The target is polyhydroxyalkanoic acid synthase from Ignavibacteriota, or possibly one domain of it. The site is mostly helical, with a few loop residues, and the binder is an antibody Fv. All structures here, and all verdicts on whether a change helps, harms or preserves binding, are computed rather than measured.

Target: MSRIKKQFQTKYKADELKNWVSAELLPNPMLSQAINQAAWNGYDLFLDTKIGKGNIIIRDYLVDIDFELNFIGSMASKTIEDTLDQEFKKLESKK

Starting design: VH: EVKLLESGGGLVKPGGSLKLSCTASGISSNDLIASWVRQIPEKRLEWVASIVLGLSTLYPDSVAGRFTISRDNVRNILYLQMSSLRSEDTALYYCARGVDLEYWGQGTLVTVSS VL: DIVMTQAAFSNPVTLGTSASISCRSTKSALGSDGKQILYWYLQKPGQSPQLLIYQAYIRASGVPNRFSSSGSGTDFTLRISRVEAEDVGVYYCAQRDPKSYTFGGGTKLEIK

Predicted structure:
Amino acid sequence: MSRIKKQFQTKYKADELKNWVSAELLPNPMLSQAINQAAWNGYDLFLDTKIGKGNIIIRDYLVDIDFELNFIGSMASKTIEDTLDQEFKKLESKK
Amino acid sequence: EVKLLESGGGLVKPGGSLKLSCTASGISSNDLIASWVRQIPEKRLEWVASIVLGLSTLYPDSVAGRFTISRDNVRNILYLQMSSLRSEDTALYYCARGVDLEYWGQGTLVTVSS
Amino acid sequence: DIVMTQAAFSNPVTLGTSASISCRSTKSALGSDGKQILYWYLQKPGQSPQLLIYQAYIRASGVPNRFSSSGSGTDFTLRISRVEAEDVGVYYCAQRDPKSYTFGGGTKLEIK
Repeated sequence: MSRIKKQFQTKYKADELKNWVSAELLPNPMLSQAINQAAWNGYDLFLDTKIGKGNIIIRDYLVDIDFELNFIGSMASKTIEDTLDQEFKKLESKK
Repeated sequence: EVKLLESGGGLVKPGGSLKLSCTASGISSNDLIASWVRQIPEKRLEWVASIVLGLSTLYPDSVAGRFTISRDNVRNILYLQMSSLRSEDTALYYCARGVDLEYWGQGTLVTVSS
Repeated sequence: DIVMTQAAFSNPVTLGTSASISCRSTKSALGSDGKQILYWYLQKPGQSPQLLIYQAYIRASGVPNRFSSSGSGTDFTLRISRVEAEDVGVYYCAQRDPKSYTFGGGTKLEIK
């Protein structure tokens, strides 16, 4: 059973993080090709995708990702995790 | 109509290299999984590579470290770079597309012989 | 490692009668999503393999309803009712998990 549970501490407030998720994280080719539905409820994002489903929860200085991968997602789980880690490193390296 | 066409097979000596190509028409390049499957002359089928989400690659131990699958989504071409070839790699190599291997090409023959 | 076992030949059948092809695996085909990730393929003489059945029970597009599959876990059976001459070929079961794709050795369907 493949599940991605990740917490990322950041230097940004929730509004900045929400904009970044929409503008930078979700358009990443690893993720965007597979999205069936994305639904915001405030700072909570529900994602239903061809590779699984789950939530991205945004708070000040924190992004919490909890995603249950289906069979296809499980085949690529390490690559997905590495992609997330890389994107958050890029975010934190900005001035 | 989906058409897959393999090319690049041929005769090669042990230790040599070949690069196979598979062109596709009638199918979008945004399918999530593309694969290579080989058929040994005694009619066994053996999976040899898959590429998932255009980036993640999977191989059986028999070819890991020697074969590399890659994909050009703009041109809709699937590749298999084979190196350190052995006589047991002699087979008809099929390109296959889809999660369930829904579409197959006609195969390209690779013969590894001294 | 997953090993999938099929007899090399079916019992010869008379046209219009039923045939059954068995497949046994060393690992359950049940995936984490509750689906059986088991496949059946047919390779007719001189042709590439073609998908017959996926998710253990679902016929691929264009496959006649005289093909069906039953079983679960490690044991599966493909059933062909009213066998026709065009059904001649080698039938492969296959199983997939997140790391691998494994084919059985194939079962050749013979007509009396």

Numbering is sequential along each chain. Binder residues are marked heavy or light; the rest belong to the target. Each mutant is made from the reference, the best design so far.

## Mutant 1

Q: Which binds more strongly, the starting design or the mutant with heavy Ala34→Met, Gly54→Val and Leu55→Arg?

A: The mutant is predicted stronger and becomes the reference. Heavy Val54 packs against Pro29 and Met30, where glycine had no steady contact. Heavy Arg55 keeps Met30, reaches Thr79 and hydrogen-bonds to Thr83. Heavy position 34 makes no lasting contact either way. Broader packing may help, but no change is isolated.

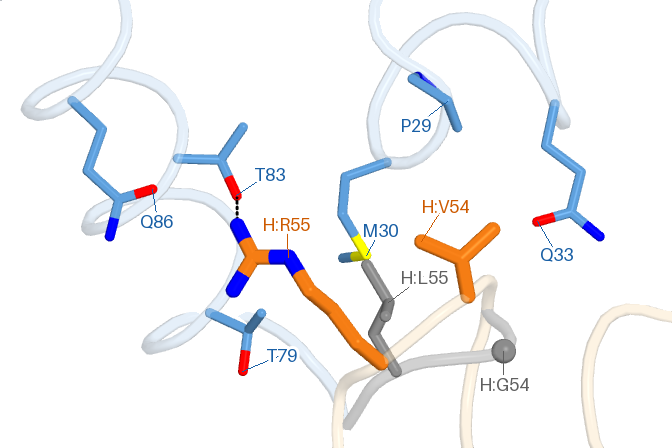
Heavy Leu55→Arg and Gly54→Val (old side chains gray, new orange) beside target Pro29, Met30, Thr79 and Thr83 (blue). Each close-up shows one of several predicted models, with close polar atoms joined by dashes; the text follows the consensus of the predictions, so the two can differ.

## Mutant 2

Q: Following heavy Val54→Trp and Arg55→Thr, how does binding compare?

A: It is predicted to be worse. Tryptophan meets Gln33 instead of Pro29 and Met30, while threonine only grazes Met30 and Thr79 and misses Thr83. Thinner coverage of nonpolar Met30 may be responsible.

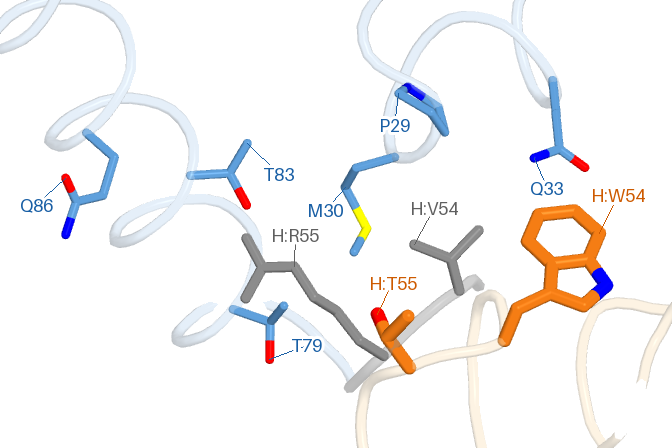
Heavy Val54→Trp and Arg55→Thr beside target Pro29, Met30 and Gln33.

## Mutant 3

Q: Which way does heavy Arg55→Glu move binding?

A: No shift is predicted, so the reference stays. Glutamate retains Met30 but gives up Thr79 and the Thr83 hydrogen bond, suggesting that neither that bond nor the positive charge is essential.

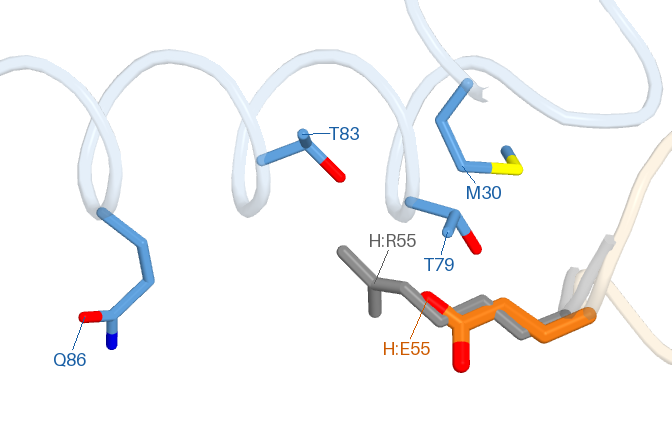
Heavy Arg55→Glu with target Met30, Thr79 and Thr83.

## Mutant 4

Q: Is heavy Val54→Leu with Arg55→Leu an upgrade or a downgrade?

A: A predicted downgrade. Heavy Leu54 keeps Pro29 but loses Met30, and heavy Leu55 keeps only Met30. Since glutamate sheds the same threonine contacts harmlessly, losing valine's fit may matter more.

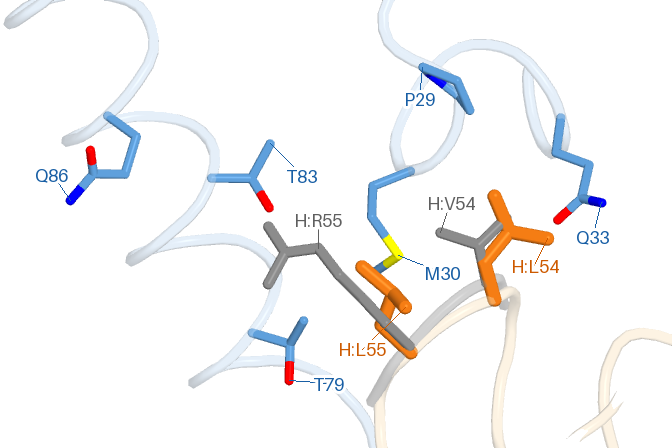
Heavy Val54→Leu and Arg55→Leu near target Pro29, Met30 and Thr79.

## Mutant 5

Q: Does light Ser32→Tyr with Asp97→Tyr improve on the reference?

A: No, predicted binding is far worse. The original serine rests against Met1, and the aspartate skims Phe71. Two aromatic rings may be too bulky, but the mutant cannot be placed reliably, so its contacts are unknown.

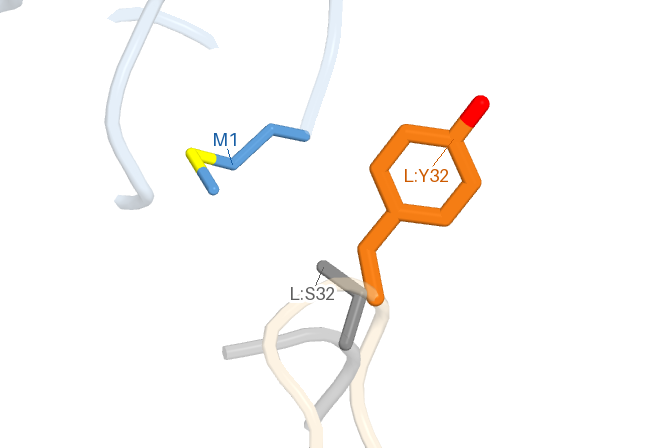
Light Ser32→Tyr with target Met1.

## Mutant 6

Q: Rank heavy Leu53→Gly against the reference: which binds more strongly?

A: The reference, by prediction. Leucine nestles against Met30, Gln33 and Ile51. With glycine, the binder sits differently and this position merely brushes Ala76 and Thr79. The leucine probably acts as a hydrophobic anchor.

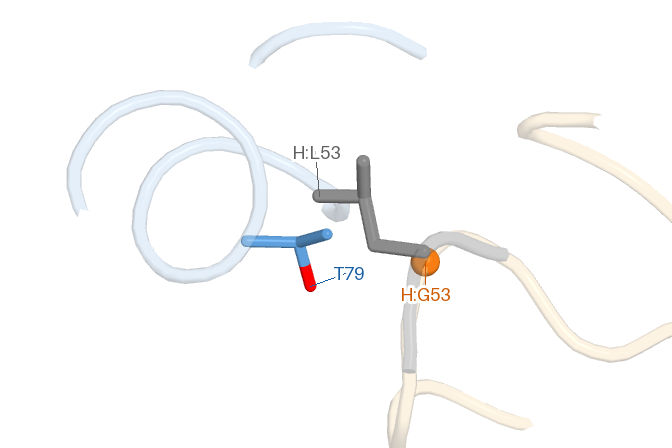
Heavy Leu53→Gly near target Thr79, with the old binder overlaid on the new pose.

## Mutant 7

Q: After heavy Ser56→Ala, how does the binder compare?

A: It is predicted to bind better and becomes the reference. Both residues contact Ala76 and Thr79, but alanine gives up the hydrogen bond to Thr79. That bond may not repay the cost of taking serine's hydroxyl out of water.

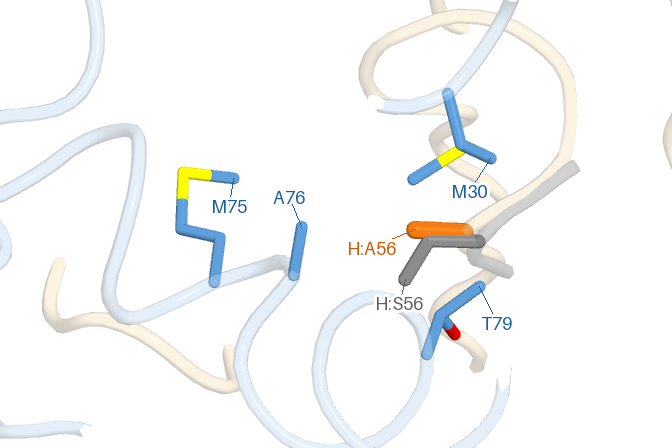
Heavy Ser56→Ala beside target Ala76 and Thr79.

## Mutant 8

Q: In which direction does light Ser32→Asp take binding?

A: Computed binding stays about level, and serine is retained. Aspartate turns a glancing contact with Met1 into a hydrogen bond to its backbone. Serine makes that bond in other models, so aspartate may add little.

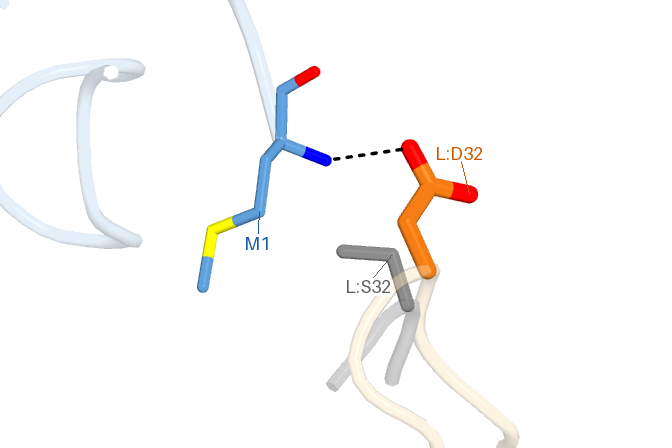
Light Ser32→Asp beside target Met1.

## Mutant 9

Q: Is heavy Ile33→Val with light Asp97→Ser an upgrade or a downgrade?

A: A predicted upgrade, and both changes carry forward. Valine packs against Ile72 and Met75 as isoleucine does, while serine, like aspartate, hardly reaches Phe71. The contacts do not explain the gain.

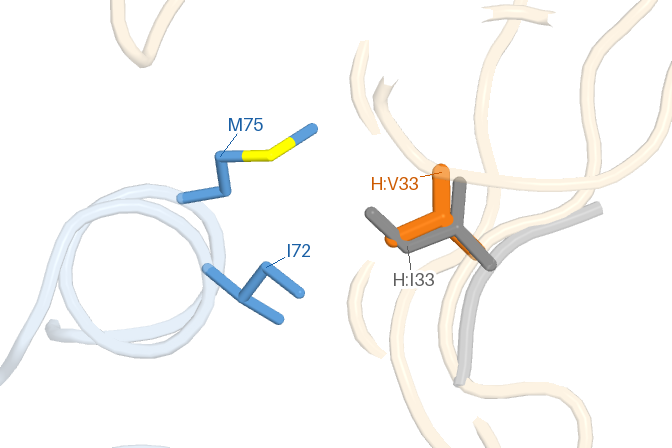
Heavy Ile33→Val beside target Ile72 and Met75.

## Mutant 10

Q: Is heavy Leu32→Trp with Arg55→His an improvement?

A: No, a predicted step backward. Tryptophan adds Gln33 and Ala34 to leucine's contacts with Lys50 and Ile72, but heavy Val33 loses Ile72. Histidine keeps Met30 and Thr79 without bonding to Thr83. The large indole may disturb its neighbor, though either change could be responsible.

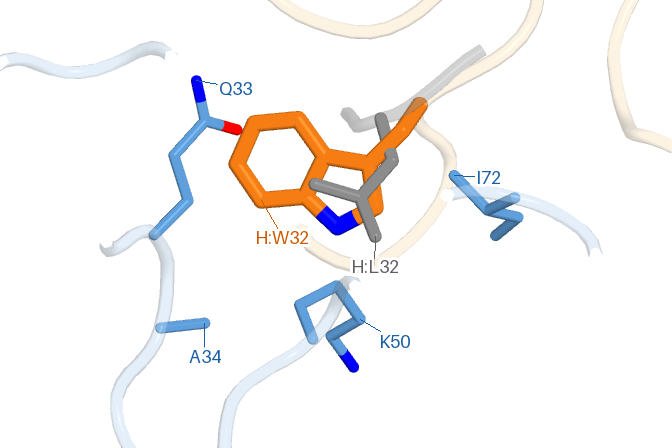
Heavy Leu32→Trp among target Gln33, Ala34, Lys50 and Ile72.

## Mutant 11

Q: Which binds more strongly, the reference or light Ser32→Met with Ser97→Tyr?

A: The reference, by a wide predicted margin. Methionine lacks serine's hydrogen bond to the Met1 backbone, and tyrosine still only skims Phe71. Light Pro98 loses Ser74 and Met75, suggesting that the added bulk displaces its loop.

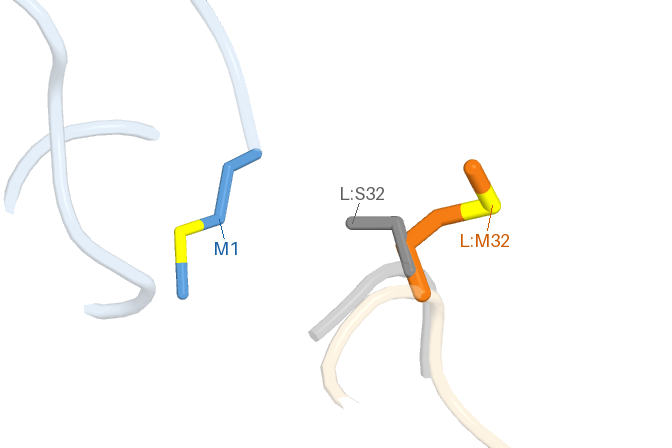
Light Ser32→Met beside target Met1.

## Mutant 12

Q: Following heavy Asn30→Glu and Leu58→Trp, how does binding compare?

A: It is computed to be far worse. Glutamate loses asparagine's faint contacts with Gln33 and Lys50. Tryptophan trades packing against Met75 for a hydrogen bond to its backbone. Heavy Val33 also loses Met75, and light Pro98 loses Phe71 and Ser74, so the hydrophobic center appears disrupted.

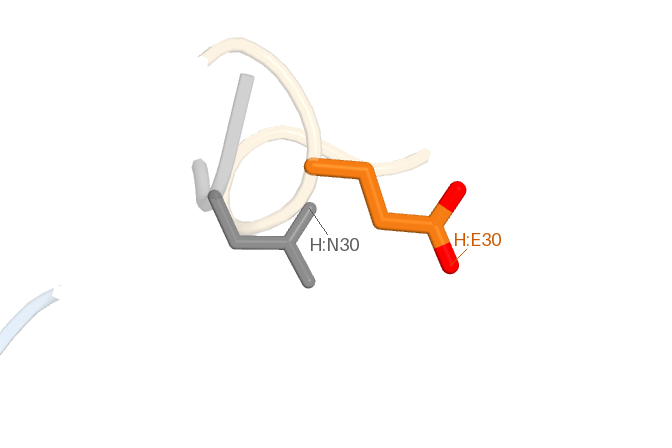
Heavy Asn30→Glu, with the old binder overlaid on the new pose and no target residue close enough to draw.

## Mutant 13

Q: Which way does binding move with heavy Asn30→Asp, heavy Arg55→Leu and light Ile37→Leu?

A: Downward, in the prediction. Marginal contacts firm up: heavy Asp30 forms a salt bridge with Lys50, and light Leu37 packs against Phe71. Heavy Leu55 keeps Met30 but loses Thr79 and Thr83. Glutamate tolerates that same loss, so the contacts leave the decline unexplained.

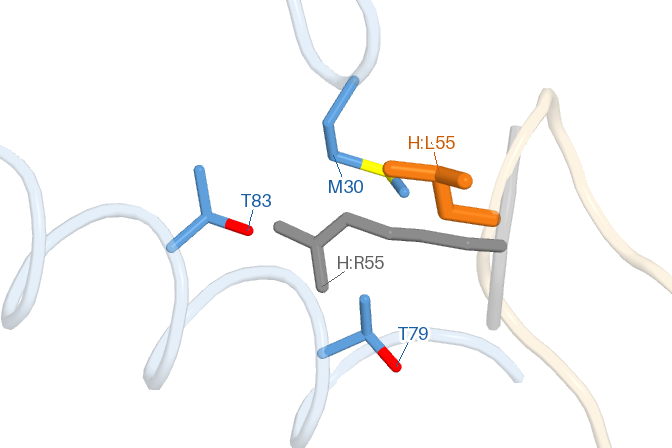
Heavy Arg55→Leu with target Met30, Thr79 and Thr83.

## Mutant 14

Q: Are light Ser32→Thr, Ile37→Val and Pro98→Met together an upgrade or a downgrade?

A: A computed downgrade. Threonine preserves the bond to Met1, but valine falls short of Phe71. Methionine keeps proline's contacts with Phe71 and Ser74 yet loses Met75, as does heavy Val33. Uncovering Met75 is a plausible cost.

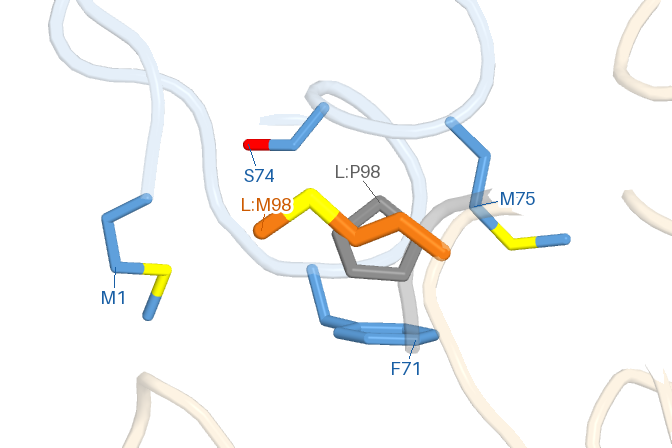
Light Pro98→Met near target Phe71, Ser74 and Met75.

## Mutant 15

Q: Does heavy Val99→Ile improve on the reference?

A: No, modelled binding weakens. Isoleucine retains Phe71 and Ile72 and also reaches Met75, but light Pro98 loses its own contact with Met75. The extra carbon may crowd an already filled space.

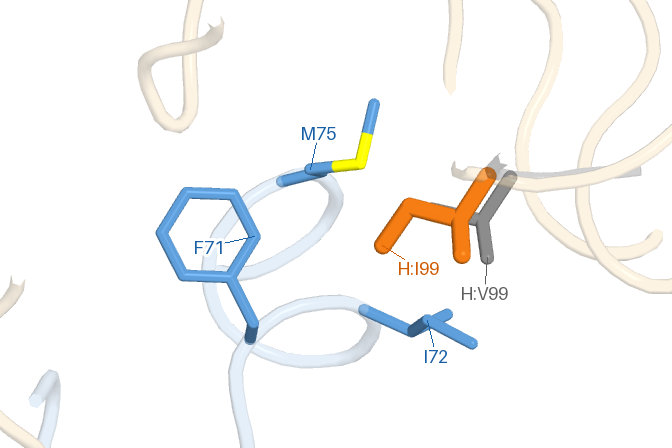
Heavy Val99→Ile beside target Phe71, Ile72 and Met75.

## Mutant 16

Q: Rank light Ile37→Trp with Arg96→Ser against the reference: which binds more strongly?

A: The mutant is predicted stronger and becomes the reference. Tryptophan packs against Phe71, which isoleucine scarcely reaches. Serine gives up arginine's packing with Phe71 and Met75, only brushing the former. Aromatic packing may suit Phe71, with serine making room, but neither change is tested alone.

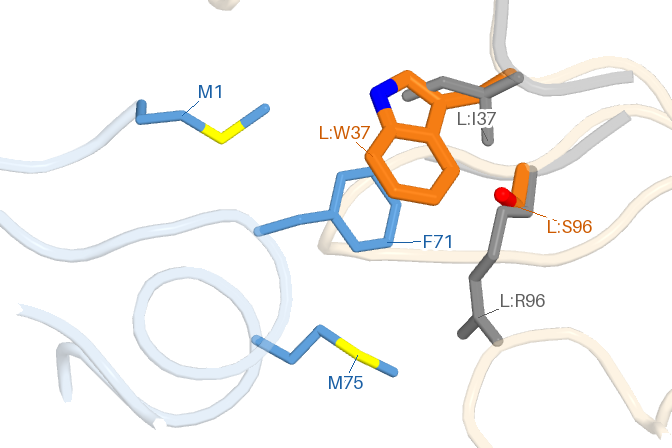
Light Arg96→Ser and Ile37→Trp near target Phe71 and Met75.

## Mutant 17

Q: After heavy Val54→Ser, heavy Arg55→Gly and light Trp37→Tyr, how does the binder compare?

A: It is predicted to bind far worse. Serine loses Pro29 and only grazes Met30, glycine keeps none of arginine's contacts, and heavy Leu53 loses Ile51. Tyrosine still meets Phe71, so the stripped heavy loop is the likelier cause.

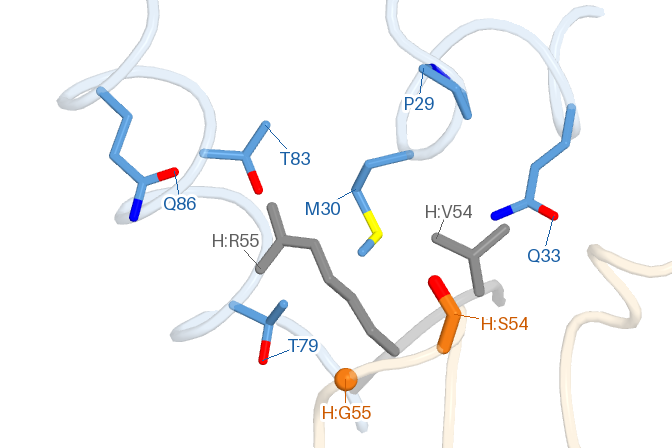
Heavy Val54→Ser and Arg55→Gly with target Pro29, Met30, Thr79 and Thr83.

## What the target wants

The best design is mutant 16, predicted to bind far better than the start, with a confidently modelled interface. It carries heavy Ile33→Val, Ala34→Met, Gly54→Val, Leu55→Arg and Ser56→Ala, plus light Ile37→Trp, Arg96→Ser and Asp97→Ser.

Final design: VH: EVKLLESGGGLVKPGGSLKLSCTASGISSNDLVMSWVRQIPEKRLEWVASIVLVRATLYPDSVAGRFTISRDNVRNILYLQMSSLRSEDTALYYCARGVDLEYWGQGTLVTVSS VL: DIVMTQAAFSNPVTLGTSASISCRSTKSALGSDGKQWLYWYLQKPGQSPQLLIYQAYIRASGVPNRFSSSGSGTDFTLRISRVEAEDVGVYYCAQSSPKSYTFGGGTKLEIK

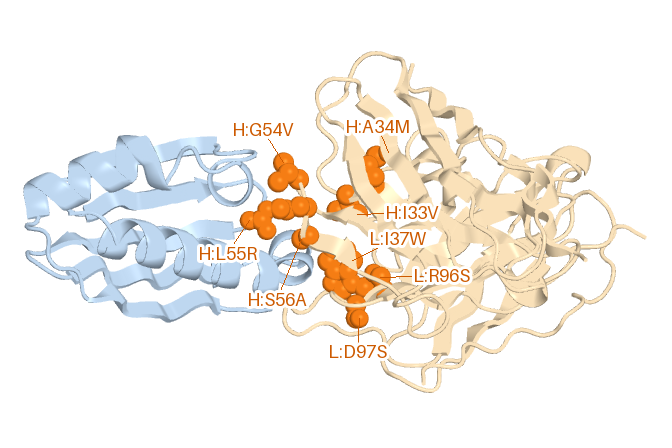
The final complex, with the target pale blue, the binder pale orange and side chains that differ from the start as orange spheres.

The predictions favor closely fitted nonpolar packing on two patches. Around Pro29, Met30 and Ile51, they favor heavy Leu53, compact heavy Val54 and a long polar side chain, arginine or glutamate, at heavy 55. Nearby, alanine at heavy 56 suits Ala76 and Thr79 better than serine does.

Around Phe71, Ile72 and Met75, they favor moderate aliphatic side chains at heavy 32, 33, 52, 58 and 99, together with light Pro98 and light Trp37 paired with Ser96. Small polar residues suit light 32 and 97.

They disfavor stripping side chains from heavy 53 to 55, and adding bulk that costs neighbors their hold on Ile72 or Met75. An extra hydrogen bond or salt bridge is no guarantee of better predicted binding.